Shaping a nanobody against PhnN

The starting design is a 117-residue nanobody modelled against the phosphonate metabolism protein PhnN from Candidatus Lokiarchaeota. All structures and binding effects here come from computer prediction, not from experiments.

Target: MSRLFLIVGNSGSGKDSLIWEVQKNFPKDMKSIKVPKRVITRPPSPETEDFESADESTFLKIKEKGGFALDWHIYNLYYGVRKNIEEWLAEGHPVLINVSRKIIDMARDRYPDLRVIFVKVPYEITAQRIKERGRENEEKMKARLERARKNQDFPSADFTVDNSGDLETAGQILMDYIISEVKQAEKQ

Starting nanobody, numbered sequentially rather than by an antibody scheme: QVQLVESGGGLVQAGDSLRLSCAASGRTFFLVDMGWFRQAPGKERERVASIELRTGETDYADSVKGRFTISRDNAKRTLYLQMNTLKPEDTAVYYCAAWDDALRRYWGQGTQVTVSS

This is the structural model for those sequences.
Amino acid sequence: MSRLFLIVGNSGSGKDSLIWEVQKNFPKDMKSIKVPKRVITRPPSPETEDFESADESTFLKIKEKGGFALDWHIYNLYYGVRKNIEEWLAEGHPVLINVSRKIIDMARDRYPDLRVIFVKVPYEITAQRIKERGRENEEKMKARLERARKNQDFPSADFTVDNSGDLETAGQILMDYIISEVKQAEKQ
Amino acid sequence: QVQLVESGGGLVQAGDSLRLSCAASGRTFFLVDMGWFRQAPGKERERVASIELRTGETDYADSVKGRFTISRDNAKRTLYLQMNTLKPEDTAVYYCAAWDDALRRYWGQGTQVTVSS
């Protein structure tokens, strides 16, 4: 049985690009790392996002039948991770999933051997990048800066990766951590 | 990496139109925004227009509102800037920009637009 990794971090921390970097460069002599598509109650956007779109009634039917390993609700959207990840873990595949930090305590109760990865970009850097991107109206700018300032740390994380610099460097650091944890799980 | 390549610049007369293109290649799936900037000689680089890739929401500098239109073709991974009613003060090097989900900014090489009176 391999290891489940949950990755968390603020909007603007670069979680998806880090996941892609790890997935692309994961060693070919190991069981492949699996990144499931999440089920989200948002209209499809195939040009810009990679998720399984569902309407709310379909989502709730899947949940009622026990079809999700993890699910959560934030910003008026439902998110789910299908239970097939348990089969991948049993087959020896590491699994890496972007989730809300709000579900971590429940997820640890359900999967005691999971690892939590916190992706951090210091607020000062995120704030500067938000300002440099463009002239958003004042209300949108304030909201983004407020969200970026919240939840700067996640001390219960098993590993923290700083993603304020070069993507390839942060990706290598994260990949080295994942490989180490996968190899430790194999020895147990 | 993301690579951005601009094209469509040139020398035109005041009142003319031009259409700039920016081809994006590489790791483009995690890009969240794109835009156009310009830099005239002796001046700072300034934002011209931007577009949020998920929603299609656009924003324009006041100096170009009503004259310029930003658009995209996500299937071709191409950003456009339609520039109408060009003025000599629009003369600049025009740069394509993109942002990833960590808000890292990527620049193109730039394309020269020269508007003669």

The nanobody's CDR3 loop lies against the target's Gly14 to Ser17 stretch, Arg129 to Arg133 helix and Asn163 to Leu167 segment. CDR1 meets target Trp20 and Arg133, and CDR2 reaches target Lys140. Each round mutates the baseline, the best design so far, and is compared with it.

What does A102F do in CDR3, where the alanine's backbone hydrogen-bonds to target Arg129?

Prediction: Predicted affinity falls sharply, and the model cannot place the nanobody reliably. A phenyl ring may be too bulky here.

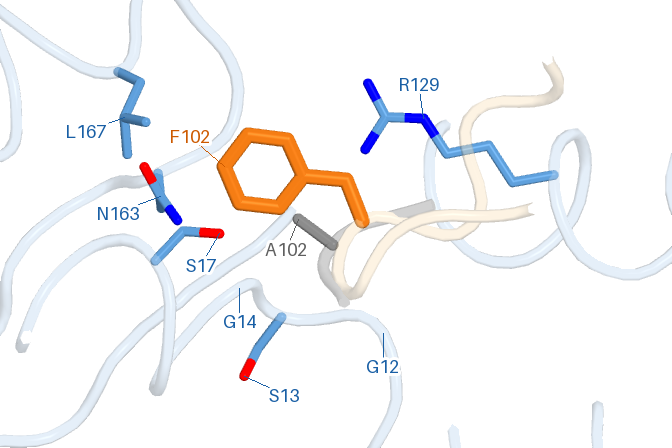
A102F near target Gly14 and Arg129, with the old side chain gray, the new one orange and target residues blue. These views use one predicted model apiece and draw its polar contacts as dashes; a bond that most other predictions lack is treated as absent in the text.

How does F29V+D101Q fare? In CDR1, Phe29 grazes target Pro46 to Thr48. In CDR3, Asp101 hydrogen-bonds to the target's Gly14, Asp16 and Ser17 backbone and the Ser17 side chain.

Prediction: The pair is computed to be unfavorable. Val29 stays peripheral, while Gln101 bonds to target Asp16 and Ser17 but loses Gly14. A neutral amide probably suits this backbone less than a carboxylate, though either mutation could contribute.

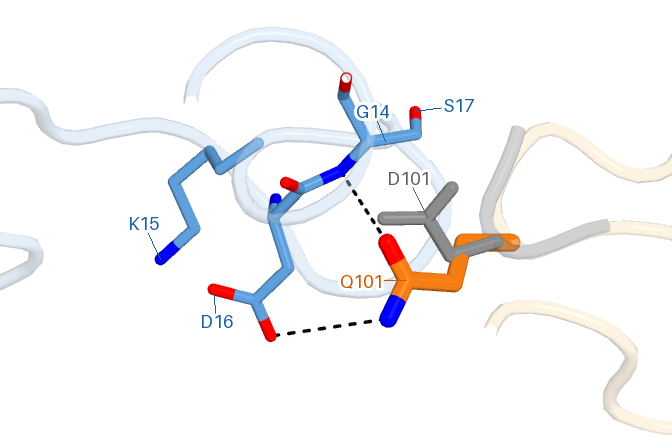
D101Q beside target Gly14 to Ser17.

What about F29H+D101S, at the same two binder positions?

Prediction: This is predicted to diminish binding. His29 rests against target Trp20, but Ser101 keeps only a hydrogen bond to target Ser17. Losing the backbone bonds is a plausible cause, although it is not tested alone.

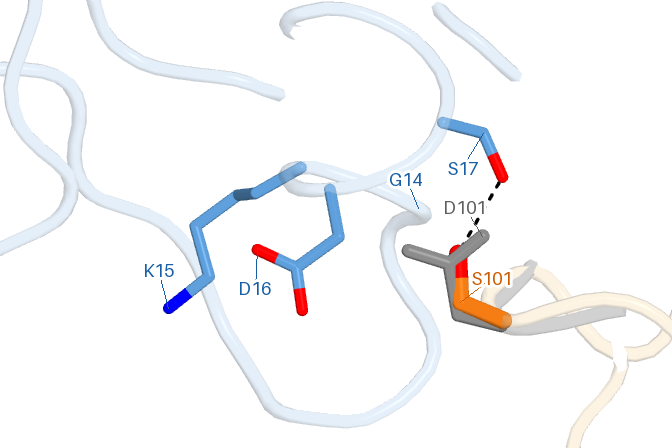
D101S beside target Gly14 to Ser17.

How does A102L affect the alanine site that bonds to target Arg129?

Prediction: It is inferior by the score. Leu102 keeps that bond and touches target Ser13 and Gly14, but binder Arg104 loses its bond to the target's Asn163 backbone. The extra bulk seems to displace neighbors.

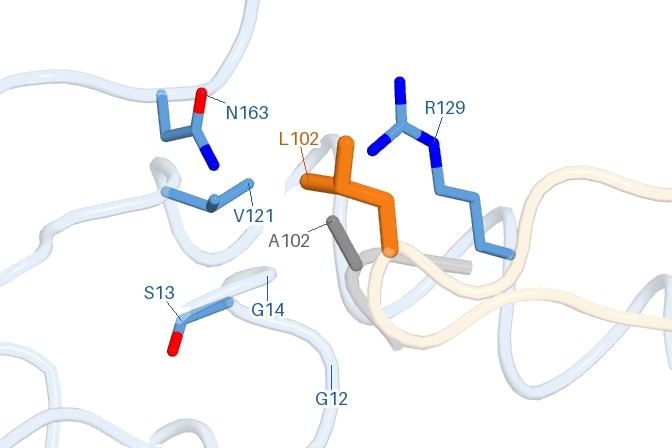
A102L near target Ser13, Gly14 and Arg129.

What follows from R54H+R104I? Arg54 in CDR2 sits near the like-charged target Arg42. Arg104 in CDR3 lies near target Arg129, hydrogen-bonds to Asn163 and Gly165, and leans on Leu167.

Prediction: The pair is computed to be strongly unfavorable, with no dependable docking. Isoleucine cannot supply arginine's side-chain hydrogen bonds, which may matter, but the two mutations cannot be separated.

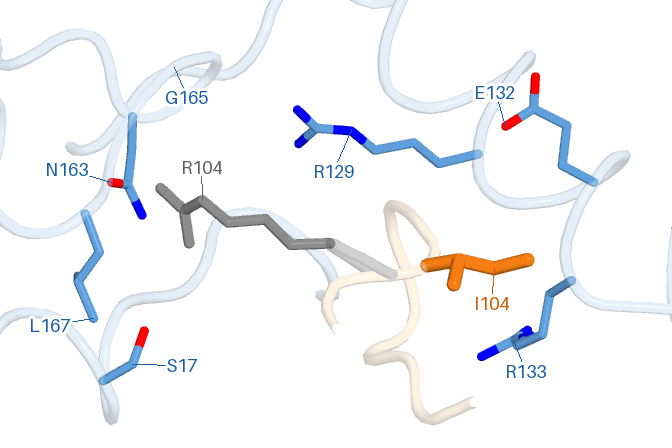
R104I, laid onto the baseline's pose, near target Asn163, Gly165 and Leu167.

What happens with W99S, where the CDR3 tryptophan lies against target Arg133?

Prediction: Predicted affinity holds about level. Ser99 only brushes that arginine, suggesting the large ring contributes little. The baseline keeps tryptophan.

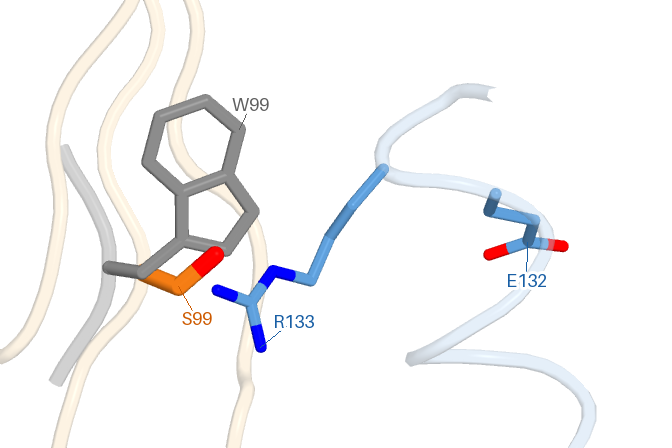
W99S beside target Glu132 and Arg133.

And A102Q+L103G? In CDR3, Ala102 bonds to target Arg129, and Leu103 nestles against target Arg129 and Ile130.

Prediction: A steep fall in predicted affinity follows, and the binding position becomes uncertain. Crowding at 102, lost packing at 103 or glycine's flexibility could each contribute.

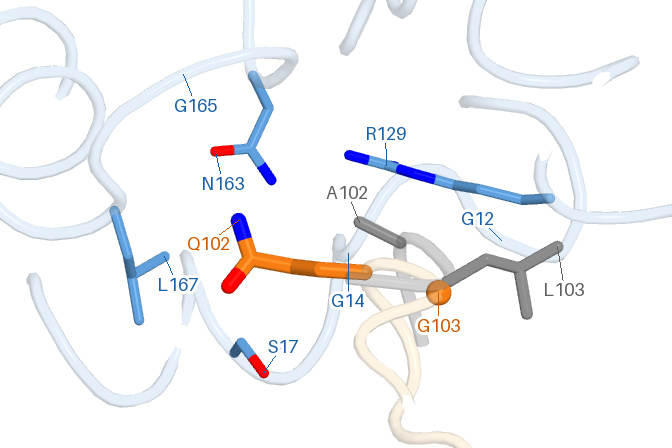
A102Q+L103G near target Gly12, Gly14 and Arg129.

What does F30T do in CDR1, where the phenylalanine covers target Ser17 and Trp20?

Prediction: It is predicted to boost binding and joins the baseline. Thr30 sits against target Asp16 and Ser17. Binder Asp101 gains a bond to the target's Lys15 backbone, while binder Arg27 trades salt bridges with target Glu21 and Glu168 for a hydrogen bond to Ser17. The smaller side chain probably lets its neighbors settle closer.

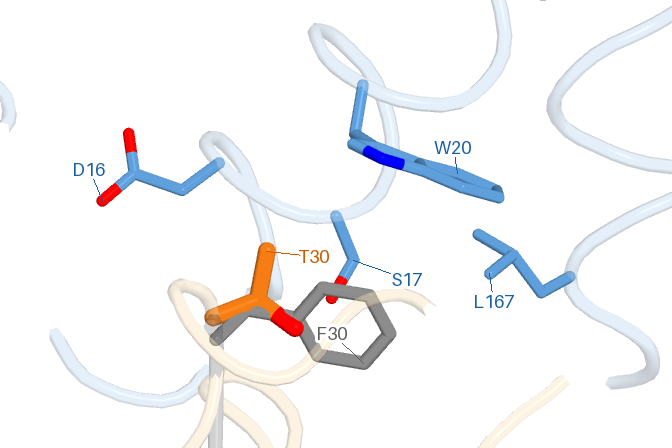
F30T near target Asp16, Ser17 and Trp20.

What if T30W replaces that threonine, which contacts target Asp16 and Ser17?

Prediction: The mutation is computed to be unfavorable. Trp30 keeps only the Ser17 contact, and binder Arg27 loses its hold on target Ser17 and Leu167. As with phenylalanine, a large ring appears to fit less well.

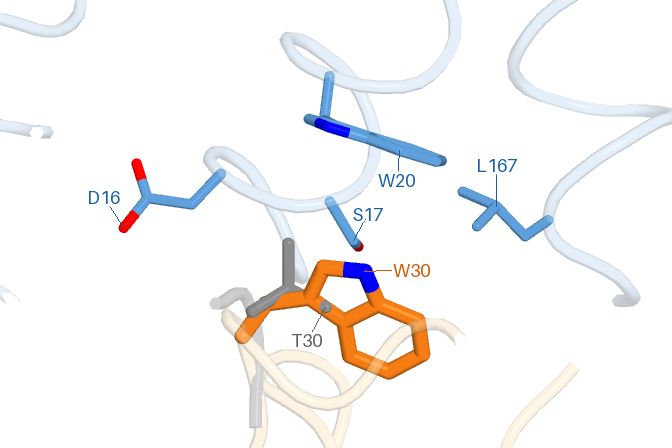
T30W near target Asp16, Ser17 and Trp20.

How does D33E fare in CDR1, where the aspartate now forms salt bridges with target Arg133 and Arg135?

Prediction: Predicted binding is essentially unchanged. Glu33 keeps these bridges, so the flexible arginines seem to accept either acid. Aspartate stays.

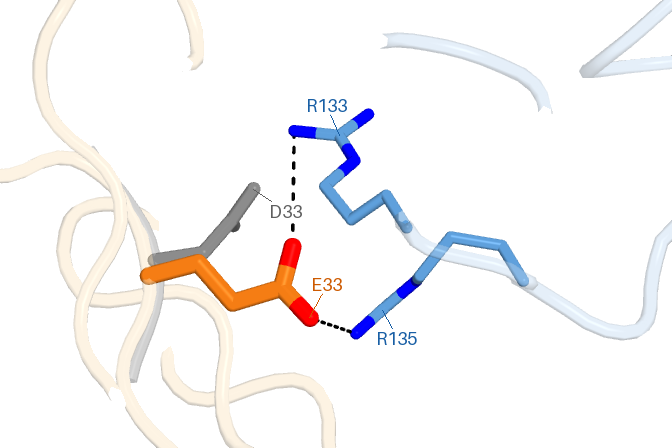
D33E beside target Arg133 and Arg135.

What does L103I change at the leucine touching target Arg129 and Ile130?

Prediction: The two are comparable by the score, and leucine stays. Ile103 also reaches target Gly12 and Arg133, but these similarly hydrophobic side chains apparently serve equally well.

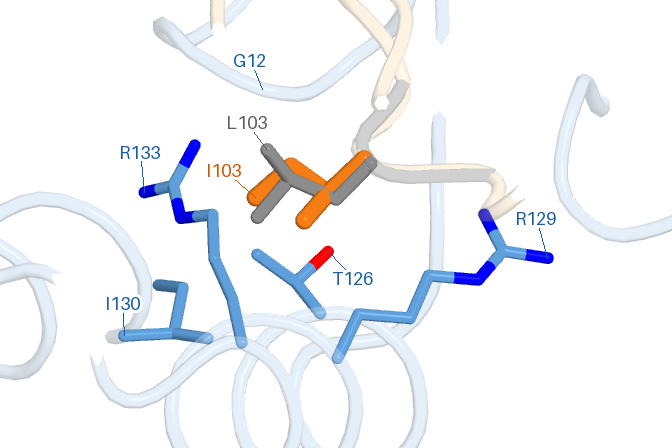
L103I near target Gly12, Arg129, Ile130 and Arg133.

What about I51M in CDR2, where the isoleucine skims target Arg135?

Prediction: It is computed to be neutral and is not kept. Met51 makes no lasting target contact, as might be expected at so marginal a position.

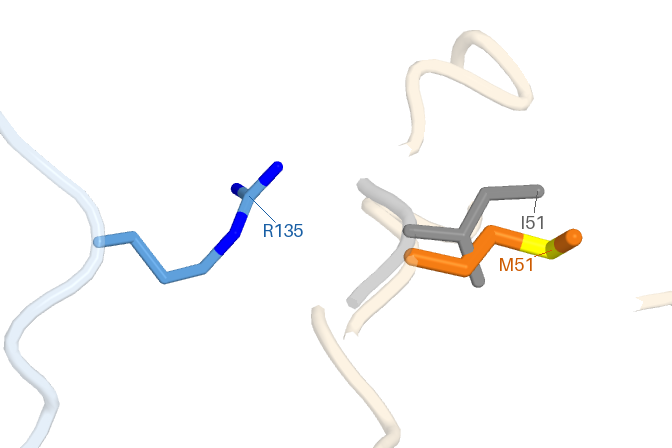
I51M near target Arg135.

How does F29Y+R54L do, with binder Phe29 now against target Trp20 and binder Arg54 near target Arg42?

Prediction: Predicted affinity hardly moves, so the baseline stands. Tyr29 contacts target Asp50 instead, and Leu54 rests on Arg42. Removing the like-charge pairing brings no evident gain in this combination.

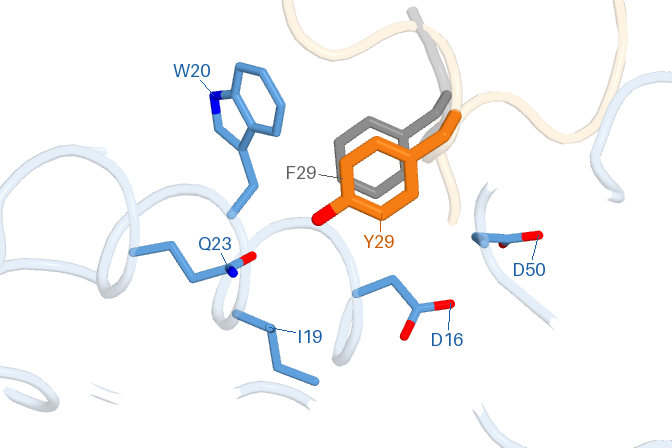
F29Y near target Trp20 and Asp50.

What comes of F29W+L31M in CDR1, where Phe29 meets target Trp20 and Leu31 has no stable target contact?

Prediction: The pair is level by the score and is set aside. Trp29 touches target Asp16 as well as Trp20, while Met31 remains uninvolved. Extra aromatic surface seems to add little.

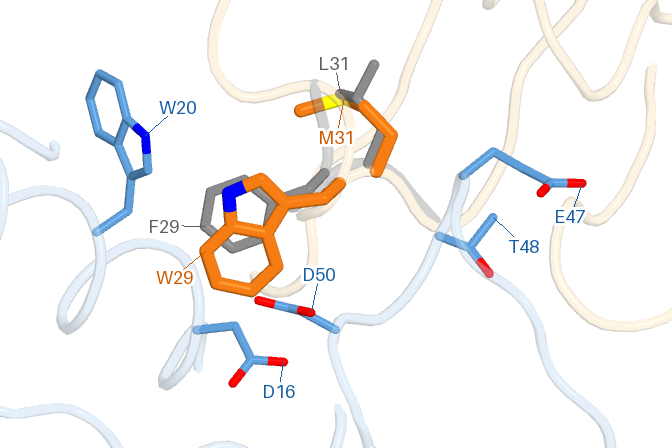
F29W+L31M near target Asp16 and Trp20.

What does F29E+L103Y do, given binder Phe29 against target Trp20 and binder Leu103 against target Arg129 and Ile130?

Prediction: Predicted affinity rises, and both mutations enter the baseline. Glu29 stays against target Trp20 and adds a hydrogen bond to it. Tyr103 preserves leucine's contacts, reaches target Gly12 and hydrogen-bonds to target Arg144. Each combines packing with a polar bond, which may explain the gain, but neither can be credited alone.

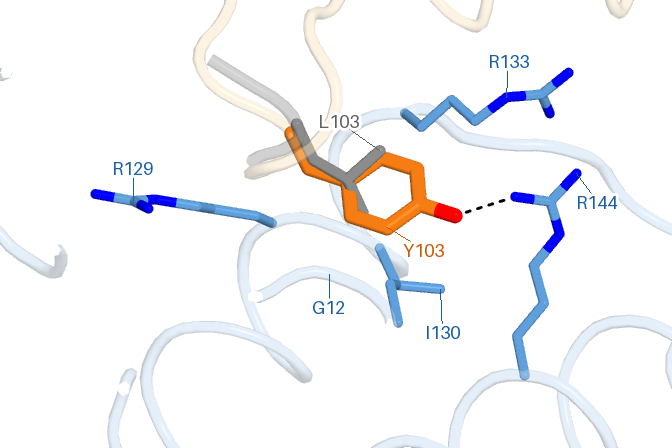
L103Y near target Gly12, Arg129, Ile130 and Arg144.

How does D101E affect the aspartate that hydrogen-bonds along the target's Gly14 to Ser17 backbone?

Prediction: It is predicted to diminish binding greatly. Glu101 retains the bonds to target Asp16 and Ser17 but loses those to Gly14 and Lys15. Since the charge is unchanged, the extra methylene probably spoils a precise fit.

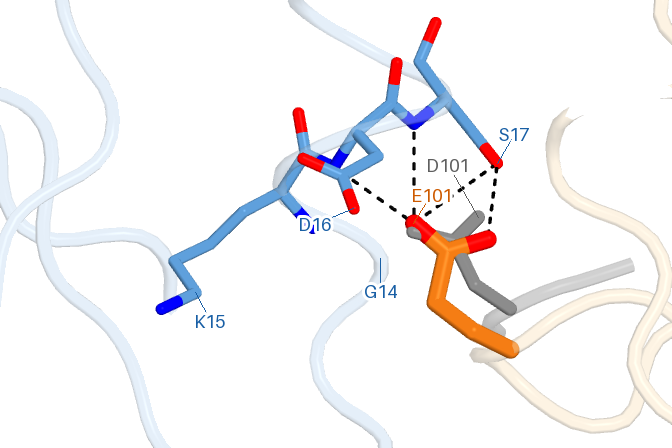
D101E beside target Gly14 to Ser17.

What happens with E57Y in CDR2, where the glutamate forms a salt bridge with target Lys140?

Prediction: The computed effect is negligible, and glutamate stays. Tyr57 lies against target Lys140 and hydrogen-bonds to target Asn137, perhaps offsetting the lost bridge.

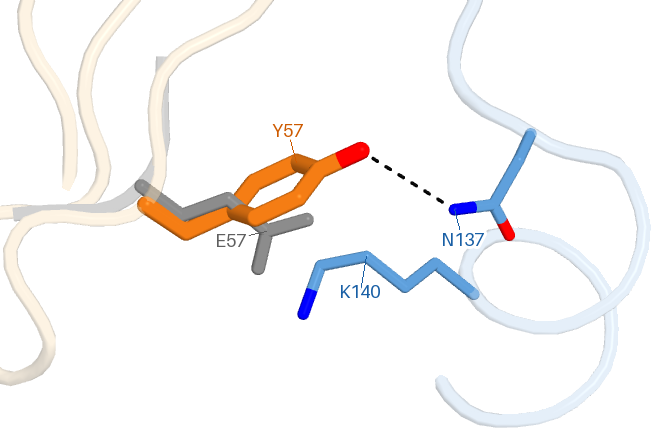
E57Y beside target Asn137 and Lys140.

The best design overall carries F29E+F30T+L103Y. It is superior to the start by the score, and its interface is modelled with confidence.

Final nanobody: QVQLVESGGGLVQAGDSLRLSCAASGRTETLVDMGWFRQAPGKERERVASIELRTGETDYADSVKGRFTISRDNAKRTLYLQMNTLKPEDTAVYYCAAWDDAYRRYWGQGTQVTVSS

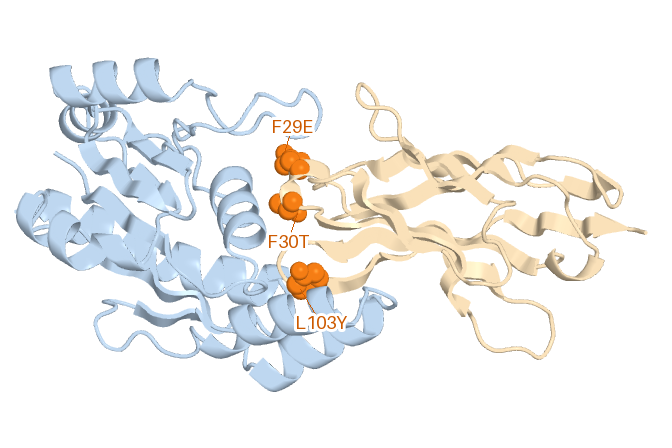
The final complex, with the target pale blue, the binder pale orange and side chains differing from the start as orange spheres.

What does this target want from a binder? The predictions favor a closely fitted CDR3. Binder position 101 suits aspartate, short and charged, against the target's Gly14 to Ser17 backbone, and 102 suits the small alanine. At 103 they favor a side chain that covers target Arg129 and Ile130, with tyrosine also reaching Arg144. Arg104, bonded to target Asn163 and Gly165, looks worth keeping, though it is only ever changed in a pair.

In the binder's CDR1, the predictions favor threonine at 30 and, together with Tyr103, glutamate at 29 facing target Trp20. Either acid at 33 complements target Arg133, while binder positions 51, 57 and 99 tolerate the substitutions tried. The changes to avoid are large rings at 30, added bulk at 102 and replacing Asp101, even with glutamate.